# Designing an antibody against a Bacteroidota heme-binding protein

The surface this antibody covers, on a heme-binding protein from Bacteroidota, combines a strand bearing aromatic side chains, a helix with acidic and hydrophobic ones, and nearby charged loops. Every structure and binding change described here is a computed prediction, not a measurement.

Target: MPKTTFKITYNEAKMLMNEAVKSANHHNVPGAIAIVDEGGHLLLLESLDNTMSSASKIAIGKAATAAAFKRPTMDIEKVVLEGRTPMLVLDSVTVESYVPLKGGYPIWYEGKLVGAIAVAGTMDAEMDEVVVLEALKNKTW

Starting antibody Fv: VH: QVQLVQSGAEVKKPGASVKVSCKAFGYFEGHYYMHWVRQAPGQGLEWVGWIDYYDGVTRYAQKFQGRVTMTRDTSISTAYMELSRLRSDDTAVYYCARSTFDYAGGLESWGQGTMVTVSS VL: DIQMTQSPSSVSASVGDRVTIACQASQYIGLDLNWYQQRPGKAPQLLIYKAKLLDSGVPSRFSGSGSGTDFTLTINSLQPEDFATYYCQQVNSLPYTFGGGTKLEIK

In silico complex, binder last:
């Protein structure tokens, strides 16, 4: 029997994007913010002023990776740094834009994956993480 | 939030083993880690180890390496910690606690604790 | 292993006071620090993650600050329910060590 699941709508994605932009502006974190659906397909992208030229594609890739693995990209990055280096070659069999760098997080609704959100910004990936986590904390749905 | 319910208190003699269970209630299809943390009477918190619930990989604090085994049974949403060759200084409350990425590795949910008493 | 040093080990304060608890890591941990509250006879509860983000339902009188090696938990305008033991924990590198705890007592 097929299972019922949730589908993120544009409205929910836009509400979350607005929280992420608010957080990025508050912390002076230039960057790109991407939200994808549960299949890793792009729903929204906002490229803030003064961002790196590569940030948009990196943000999309981080979000798609988080959705595909149902885990934060920081967790994948840590696993690689701890010696599980075969994780670096999964792009050939998983997602086309595999980016195992911190800054990407799954979005959950009632325990089910509905999408992912990611920030790619400056060289300070810790602030990318704060922006995403603050947005998720302030999610109203 | 997930609720974590642990097995009951245990009284053991030195040299014995104890196996504590931690059952999770609530649906979550994401990736998470189950941690075990202990607290001796009147003392602070001590991290014992964790199990990656997805693939079963474990990591233990060096102090417990060789005496602790963490497992999980995904069919009944239950994690286990087994501690062998018990000593009197293993007397403590043992907590299971879960972390997910939404809390950046923070232990967001805790079991009620299982008192393990080791006495001759 | 990363050593986590909390200070003070205990503090006495009155309702309405501002209390500051320090936590120091033996090496750089970025923002990979969590704070927990443990009331007597209860399991610990997450207060703060990523050094500064309050867990859901945590009152705004709590705040976390710091980065790198030096971190602070601040409680503004203490309430009766805040008298508990507080622990920091680093989650940067295995093993994920805790600080020794700070017992906050009513004066």

Numbering runs sequentially along each chain. At the start, heavy-chain F101 rests against target P72, Y105, P106 and W108. Salt bridges join heavy-chain E29 to target K70, and light-chain K50 to target E126 and E129. Each trial mutates the best design so far, the incumbent.

## Heavy-chain G30->P, light-chain Y49->N/K50->H/L54->T

Would these mutations in CDR-H1 and around CDR-L2 make binding worse or better? Far worse, the prediction says.

Light-chain K50 pairs with target E126 and E129 and leans on L133, while the other replaced residues only graze the target. A mostly uncharged histidine probably forfeits those salt bridges, but the variant has no reliable modelled placement to confirm it.

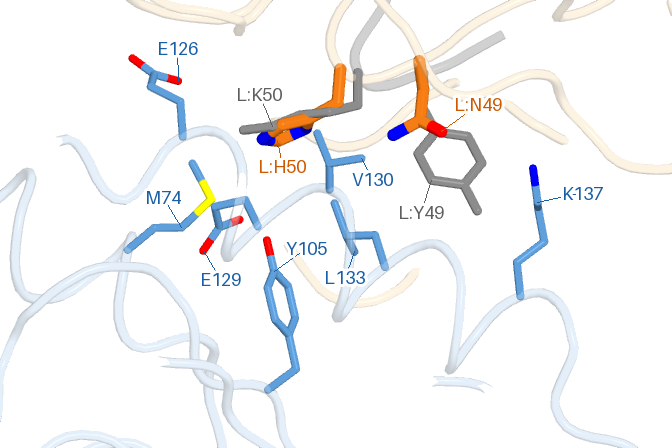
Light-chain Y49->N/K50->H near target E126, E129, L133 and K137, with old side chains gray, new ones orange and target residues blue. The close-ups each come from a single predicted structure, whose polar contacts are dashed; only those that persist from model to model count as bonds in the text.

## Heavy-chain D102->Y, light-chain S56->R

Is this pair affinity-enhancing, affinity-reducing or neutral? It is predicted to enhance affinity, and becomes the incumbent.

In CDR-H3, the aspartate hardly reaches the target, whereas tyrosine lies against target W108 and L136 and hydrogen-bonds to the W108 backbone. A ring plausibly suits this hydrophobic patch better than a charge. In CDR-L2, arginine adds a hydrogen bond to the backbone of target K137. CDR-H1 loses some packing, and neither mutation can take sole credit.

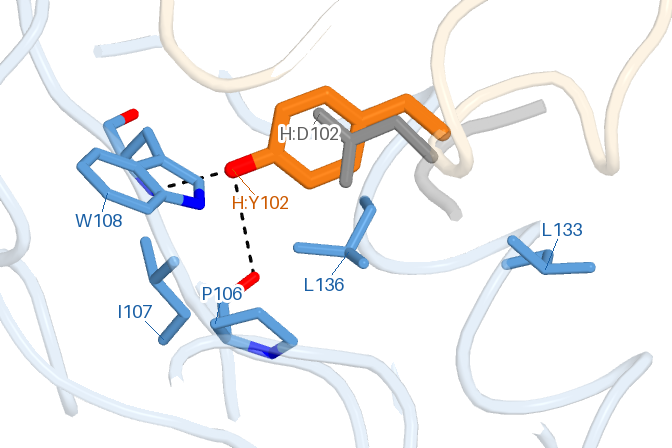
Heavy-chain D102->Y beside target P106, W108 and L136.

## Heavy-chain Y102->T, light-chain G30->N

Any binding benefit from this threonine and asparagine? None: they are a large predicted liability.

Threonine keeps contact with target L136 but gives up the packing and hydrogen bond at W108. The CDR-L1 asparagine gains a hydrogen bond to target E126, apparently too little compensation.

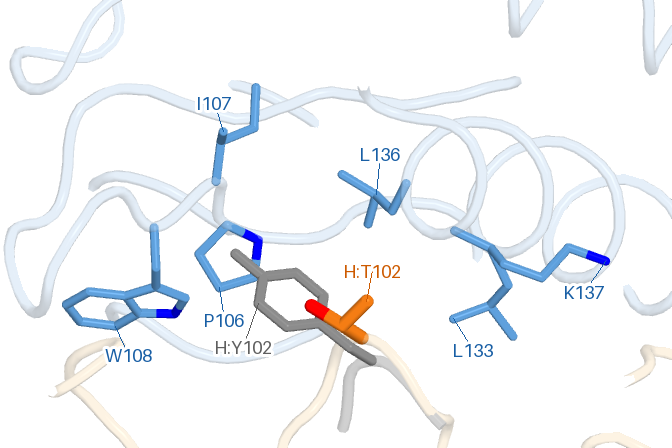
Heavy-chain Y102->T beside target W108 and L136.

## Heavy-chain E29->H, light-chain Y49->E/L54->D/V91->Y

Would the antibody bind better or worse with this set? Much worse, as modelled.

The framework glutamate at light-chain 49 gains a salt bridge to target K137, and position 54 keeps its backbone bond there. The other mutated sites remain marginal contacts. However, heavy-chain F101 loses its packing against target P72 and Y105, and heavy-chain Y33 its bond to target R71. These indirect losses may outweigh the new charge pair.

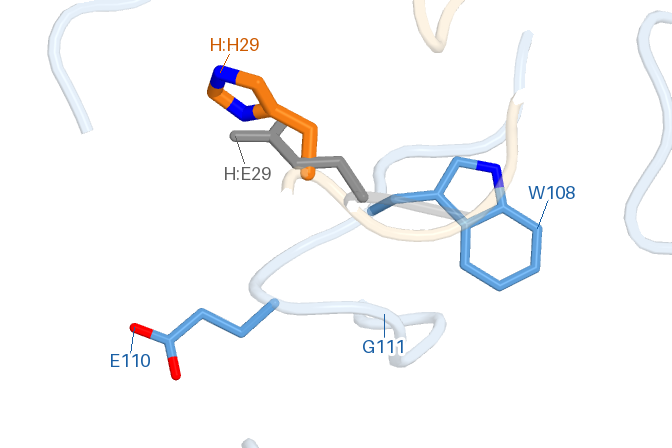
Heavy-chain E29->H near target W108, E110 and G111.

## Heavy-chain F28->H/H31->Q/D52->E/F101->I

How should we classify these mutations across the heavy-chain CDRs? Neutral in predicted affinity, so the incumbent stays.

Isoleucine at 101 retains target P72, Y105 and P106 while losing W108, suggesting that this position needs no aromatic ring. The other positions have at most glancing contacts, before or after.

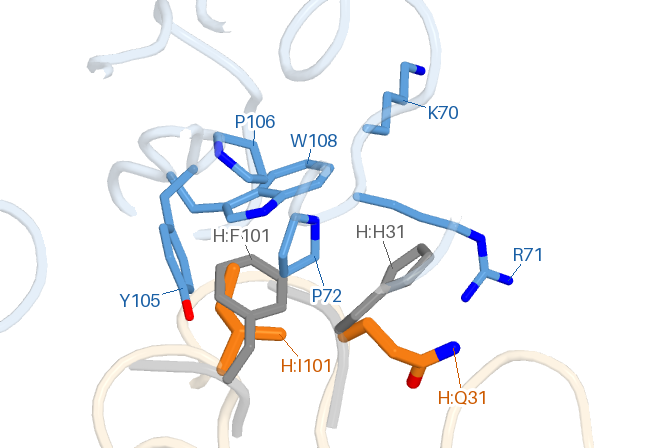
Heavy-chain H31->Q/F101->I near target R71, P72, Y105 and W108.

## Heavy-chain F28->Y/G30->W, light-chain L31->R/D32->L

Does binding gain from these changes to CDR-H1 and CDR-L1? No, the computed penalty is large.

In the incumbent, light-chain L31 rests against target E126, and light-chain D32 sits near that same negative charge. Removing the repulsion sounds helpful, though tryptophan may be hard to fit in place of glycine. No dependable pose emerges, so the cause stays open.

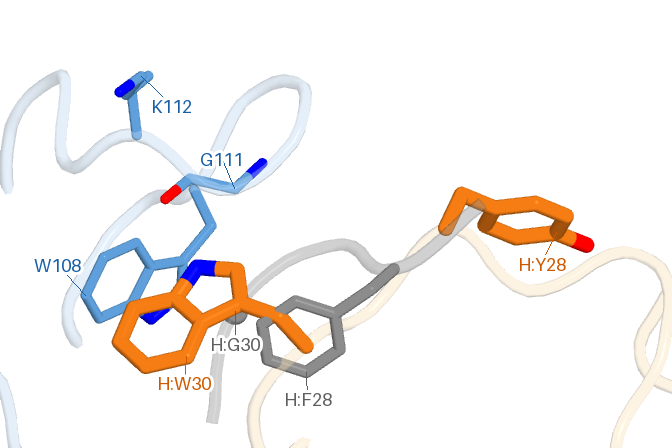
Heavy-chain F28->Y/G30->W near target W108, G111 and K112.

## Heavy-chain E29->D/H31->R/F101->P, light-chain L53->I

Would this combination weaken binding or strengthen it? It strengthens predicted binding, and all four mutations carry forward.

The shorter acid at heavy-chain 29 turns a faint contact into hydrogen bonds with the backbone of target E110 and G111. Proline keeps only target P72, but neighbouring heavy-chain Y102 now reaches target Y105 and bonds to the W108 side chain instead of its backbone. Light-chain I53 adds target K137 to its helix contacts. Together these seem to outweigh hydrogen bonds lost elsewhere and heavy-chain R31 approaching the like-charged target R71.

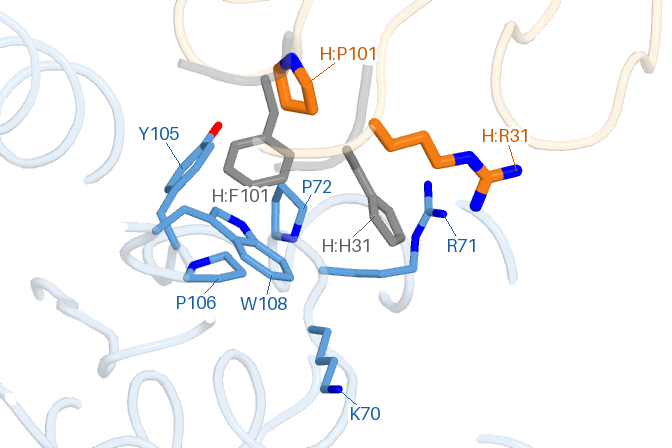
Heavy-chain H31->R/F101->P near target R71, P72 and Y105.

## Heavy-chain Y102->T, light-chain R56->S/V91->I/Y96->P

Enhancing, reducing or neutral: where does this variant belong? It is strongly affinity-reducing in the calculation.

The tyrosine spans target Y105, P106, W108 and L136, while threonine merely brushes L133 and L136, a likely source of the drop. Serine also loses the bond to target K137. Neither CDR-L3 position, 91 or 96, engages the target steadily.

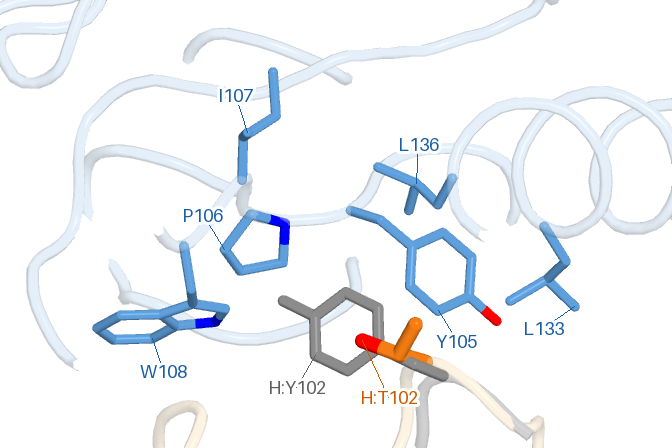
Heavy-chain Y102->T beside target Y105, P106, W108 and L136.

## Heavy-chain M34->I/Y103->H, light-chain K52->M/R56->S

Is there any benefit here? No predicted benefit, and no real harm; the incumbent stands.

In CDR-L2, methionine keeps lysine's contact with target M127 and adds V130, while serine drops the bond to K137. Gain and loss may cancel, or both may be small. The mutated heavy-chain residues make no lasting target contact.

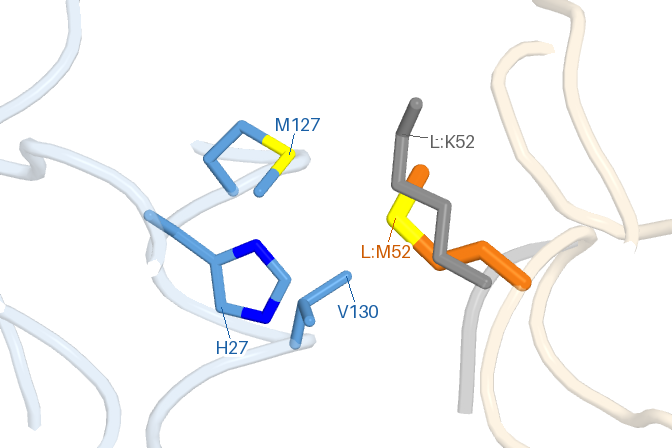
Light-chain K52->M near target H27, M127 and V130.

## Heavy-chain Y53->H/P101->Y/Y102->S, light-chain R56->S

Would binding be better or worse with this set, which moves a CDR-H3 tyrosine back one place? Worse, by prediction.

Tyrosine at 101 contacts only target P72, as proline does, and serine at 102 holds nothing steadily. The pose shifts, and bonds to target G111 and K137 go. Heavy-chain 53 stays out of contact. A ring next door appears to be no substitute.

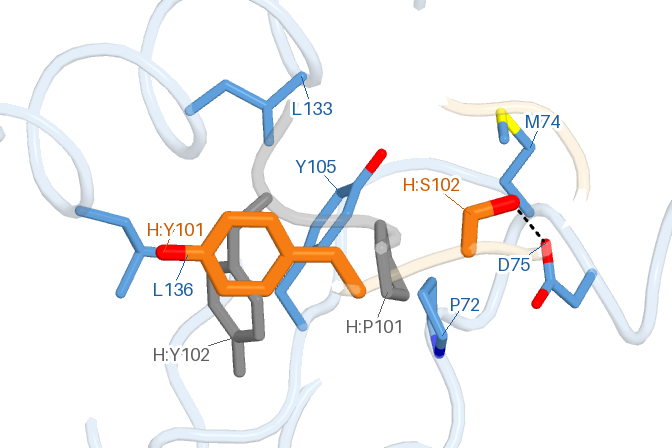
Heavy-chain P101->Y/Y102->S near target P72, Y105 and L136, with the old binder laid onto the new pose.

## Heavy-chain Y102->D, light-chain K52->M

How would you class this pair? About neutral for modelled affinity, and it is not kept.

Aspartate surrenders the tyrosine's packing and hydrogen bonds. Meanwhile, methionine trades target M127 for V130, and heavy-chain Y27 and F28 gain packing around target W108, G111 and K112. Those gains may compensate, so losing the tyrosine is not invariably costly.

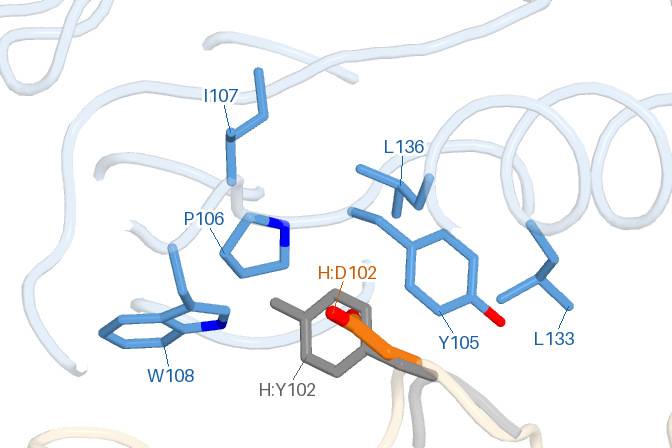
Heavy-chain Y102->D beside target Y105, W108 and L136.

## Heavy-chain Y54->H/Y102->D/A104->G, light-chain R56->S

Any advantage from the same aspartate with these partners? None: the expected loss of binding is large.

Aspartate again only skims the hydrophobic patch, now with no new packing elsewhere, which may explain the difference. Hydrogen bonds from light-chain 56 to target K137 and heavy-chain D29 to target G111 also disappear. Heavy-chain 54 and 104 have little or no contact either way.

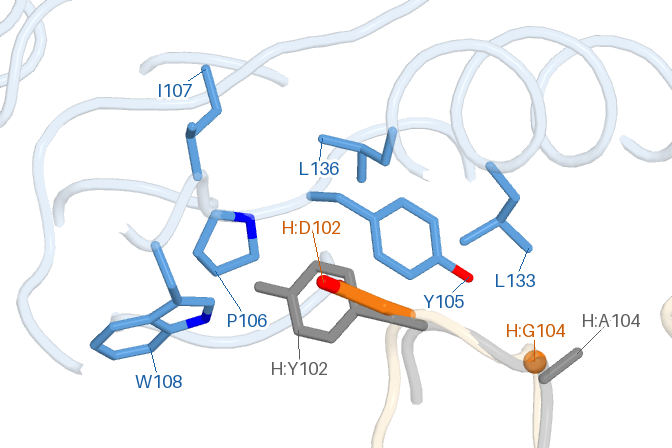
Heavy-chain Y102->D/A104->G near target P106, L133 and L136.

## Heavy-chain R31->N/P101->F, light-chain G30->S/R56->S

Would these mutations help binding or hurt it? They are predicted to hurt.

Phenylalanine regains target Y105, P106 and W108, asparagine removes the like charge near R71, and light-chain S30 bonds to target E126. Yet heavy-chain Y102 loses its Y105 packing and W108 side-chain bond on the target, and light-chain 56 releases target K137. Perhaps adjacent rings compete for one patch, though the contacts do not settle it.

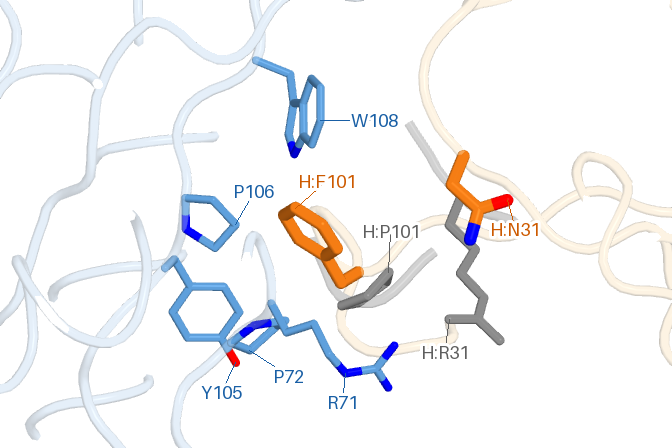
Heavy-chain R31->N/P101->F near target R71, P72, Y105 and W108.

## Heavy-chain A104->G, light-chain R56->S

Is trimming both side chains enhancing, reducing or neutral? Neutral for computed affinity, leaving the incumbent in place.

Glycine, like alanine, just grazes target L133. Serine loses arginine's hydrogen bond to target K137 at little apparent cost, which suggests that earlier declines involving R56->S owe more to the accompanying mutations.

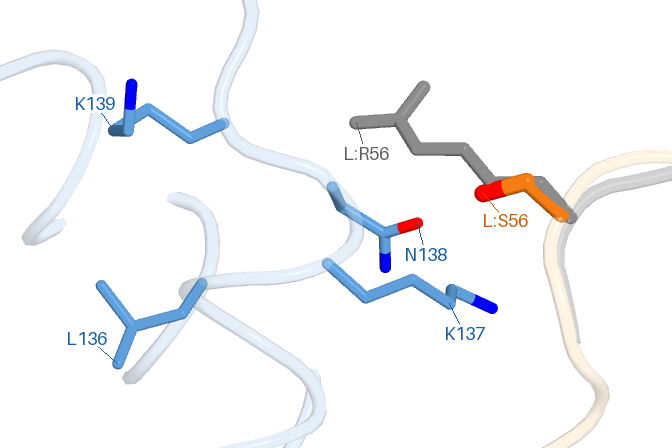
Light-chain R56->S near target K137, N138 and K139.

## Heavy-chain Y102->R, light-chain L54->K

Does binding benefit from these positive charges? No, they are a severe liability in the prediction.

Arginine loses the tyrosine's contacts and lands near target K139, where repulsion is likely. Light-chain 54 still bonds to target K137 through its own backbone, so suspicion falls mainly on the arginine.

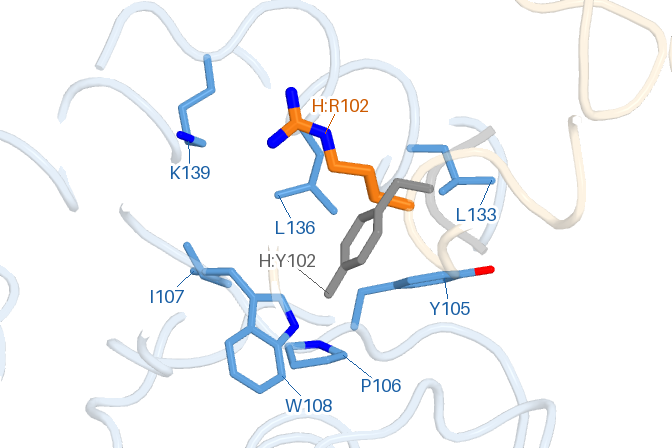
Heavy-chain Y102->R near target W108, L136 and K139.

## Heavy-chain A104->G/L107->M, light-chain K52->M/Y96->P

Would this set leave binding worse or better? Better, as predicted, and it becomes the incumbent.

Where lysine meets only target M127, light-chain M52 nestles against H27, M127 and V130, a largely nonpolar site that should suit methionine. Heavy-chain 104 still grazes target L133, and the other two positions have no steady contact. Since K52->M also appears in neutral trials, it cannot claim the gain alone; its partners may act through loop shape.

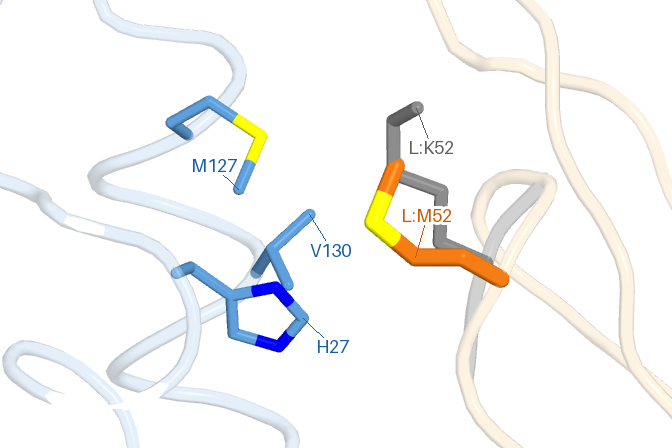
Light-chain K52->M beside target H27, M127 and V130.

## The resulting design

This incumbent is the overall best, with predicted binding far better than at the start. It carries heavy-chain E29->D/H31->R/F101->P/D102->Y/A104->G/L107->M and light-chain K52->M/L53->I/S56->R/Y96->P.

Final sequence: VH: QVQLVQSGAEVKKPGASVKVSCKAFGYFDGRYYMHWVRQAPGQGLEWVGWIDYYDGVTRYAQKFQGRVTMTRDTSISTAYMELSRLRSDDTAVYYCARSTPYYGGGMESWGQGTMVTVSS VL: DIQMTQSPSSVSASVGDRVTIACQASQYIGLDLNWYQQRPGKAPQLLIYKAMILDRGVPSRFSGSGSGTDFTLTINSLQPEDFATYYCQQVNSLPPTFGGGTKLEIK

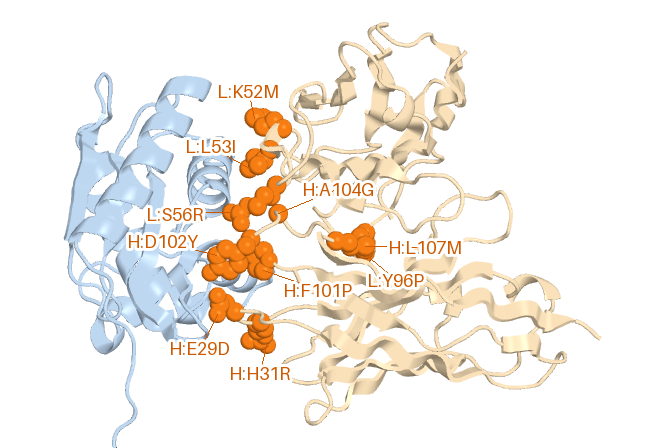
The whole final complex, with the target pale blue, the binder pale orange and side chains that differ from the start as orange spheres.

## What this target wants

The predictions favor tyrosine at heavy-chain 102, where it covers target Y105, P106, W108 and L136 and adds hydrogen bonds. Beside it, a compact nonpolar residue at 101 suffices for target P72. A short polar side chain at heavy-chain 29, here aspartate, joins heavy-chain Y27 in bonding to the backbone of the target's E110–G111 loop.

Along the helix, the favored design pairs light-chain K50 with target E126 and lays hydrophobic light-chain residues 52 and 53 over target M127, V130 and L133. Light-chain 54 holds target K137 through its backbone, while arginine at light-chain 56 looks dispensable.

The predictions argue against small polar or charged residues at heavy-chain 102, tolerated only once, alongside new packing elsewhere. More tentatively, they discourage replacing light-chain K50 or heavy-chain G30, changed only in combinations that lose a reliable pose.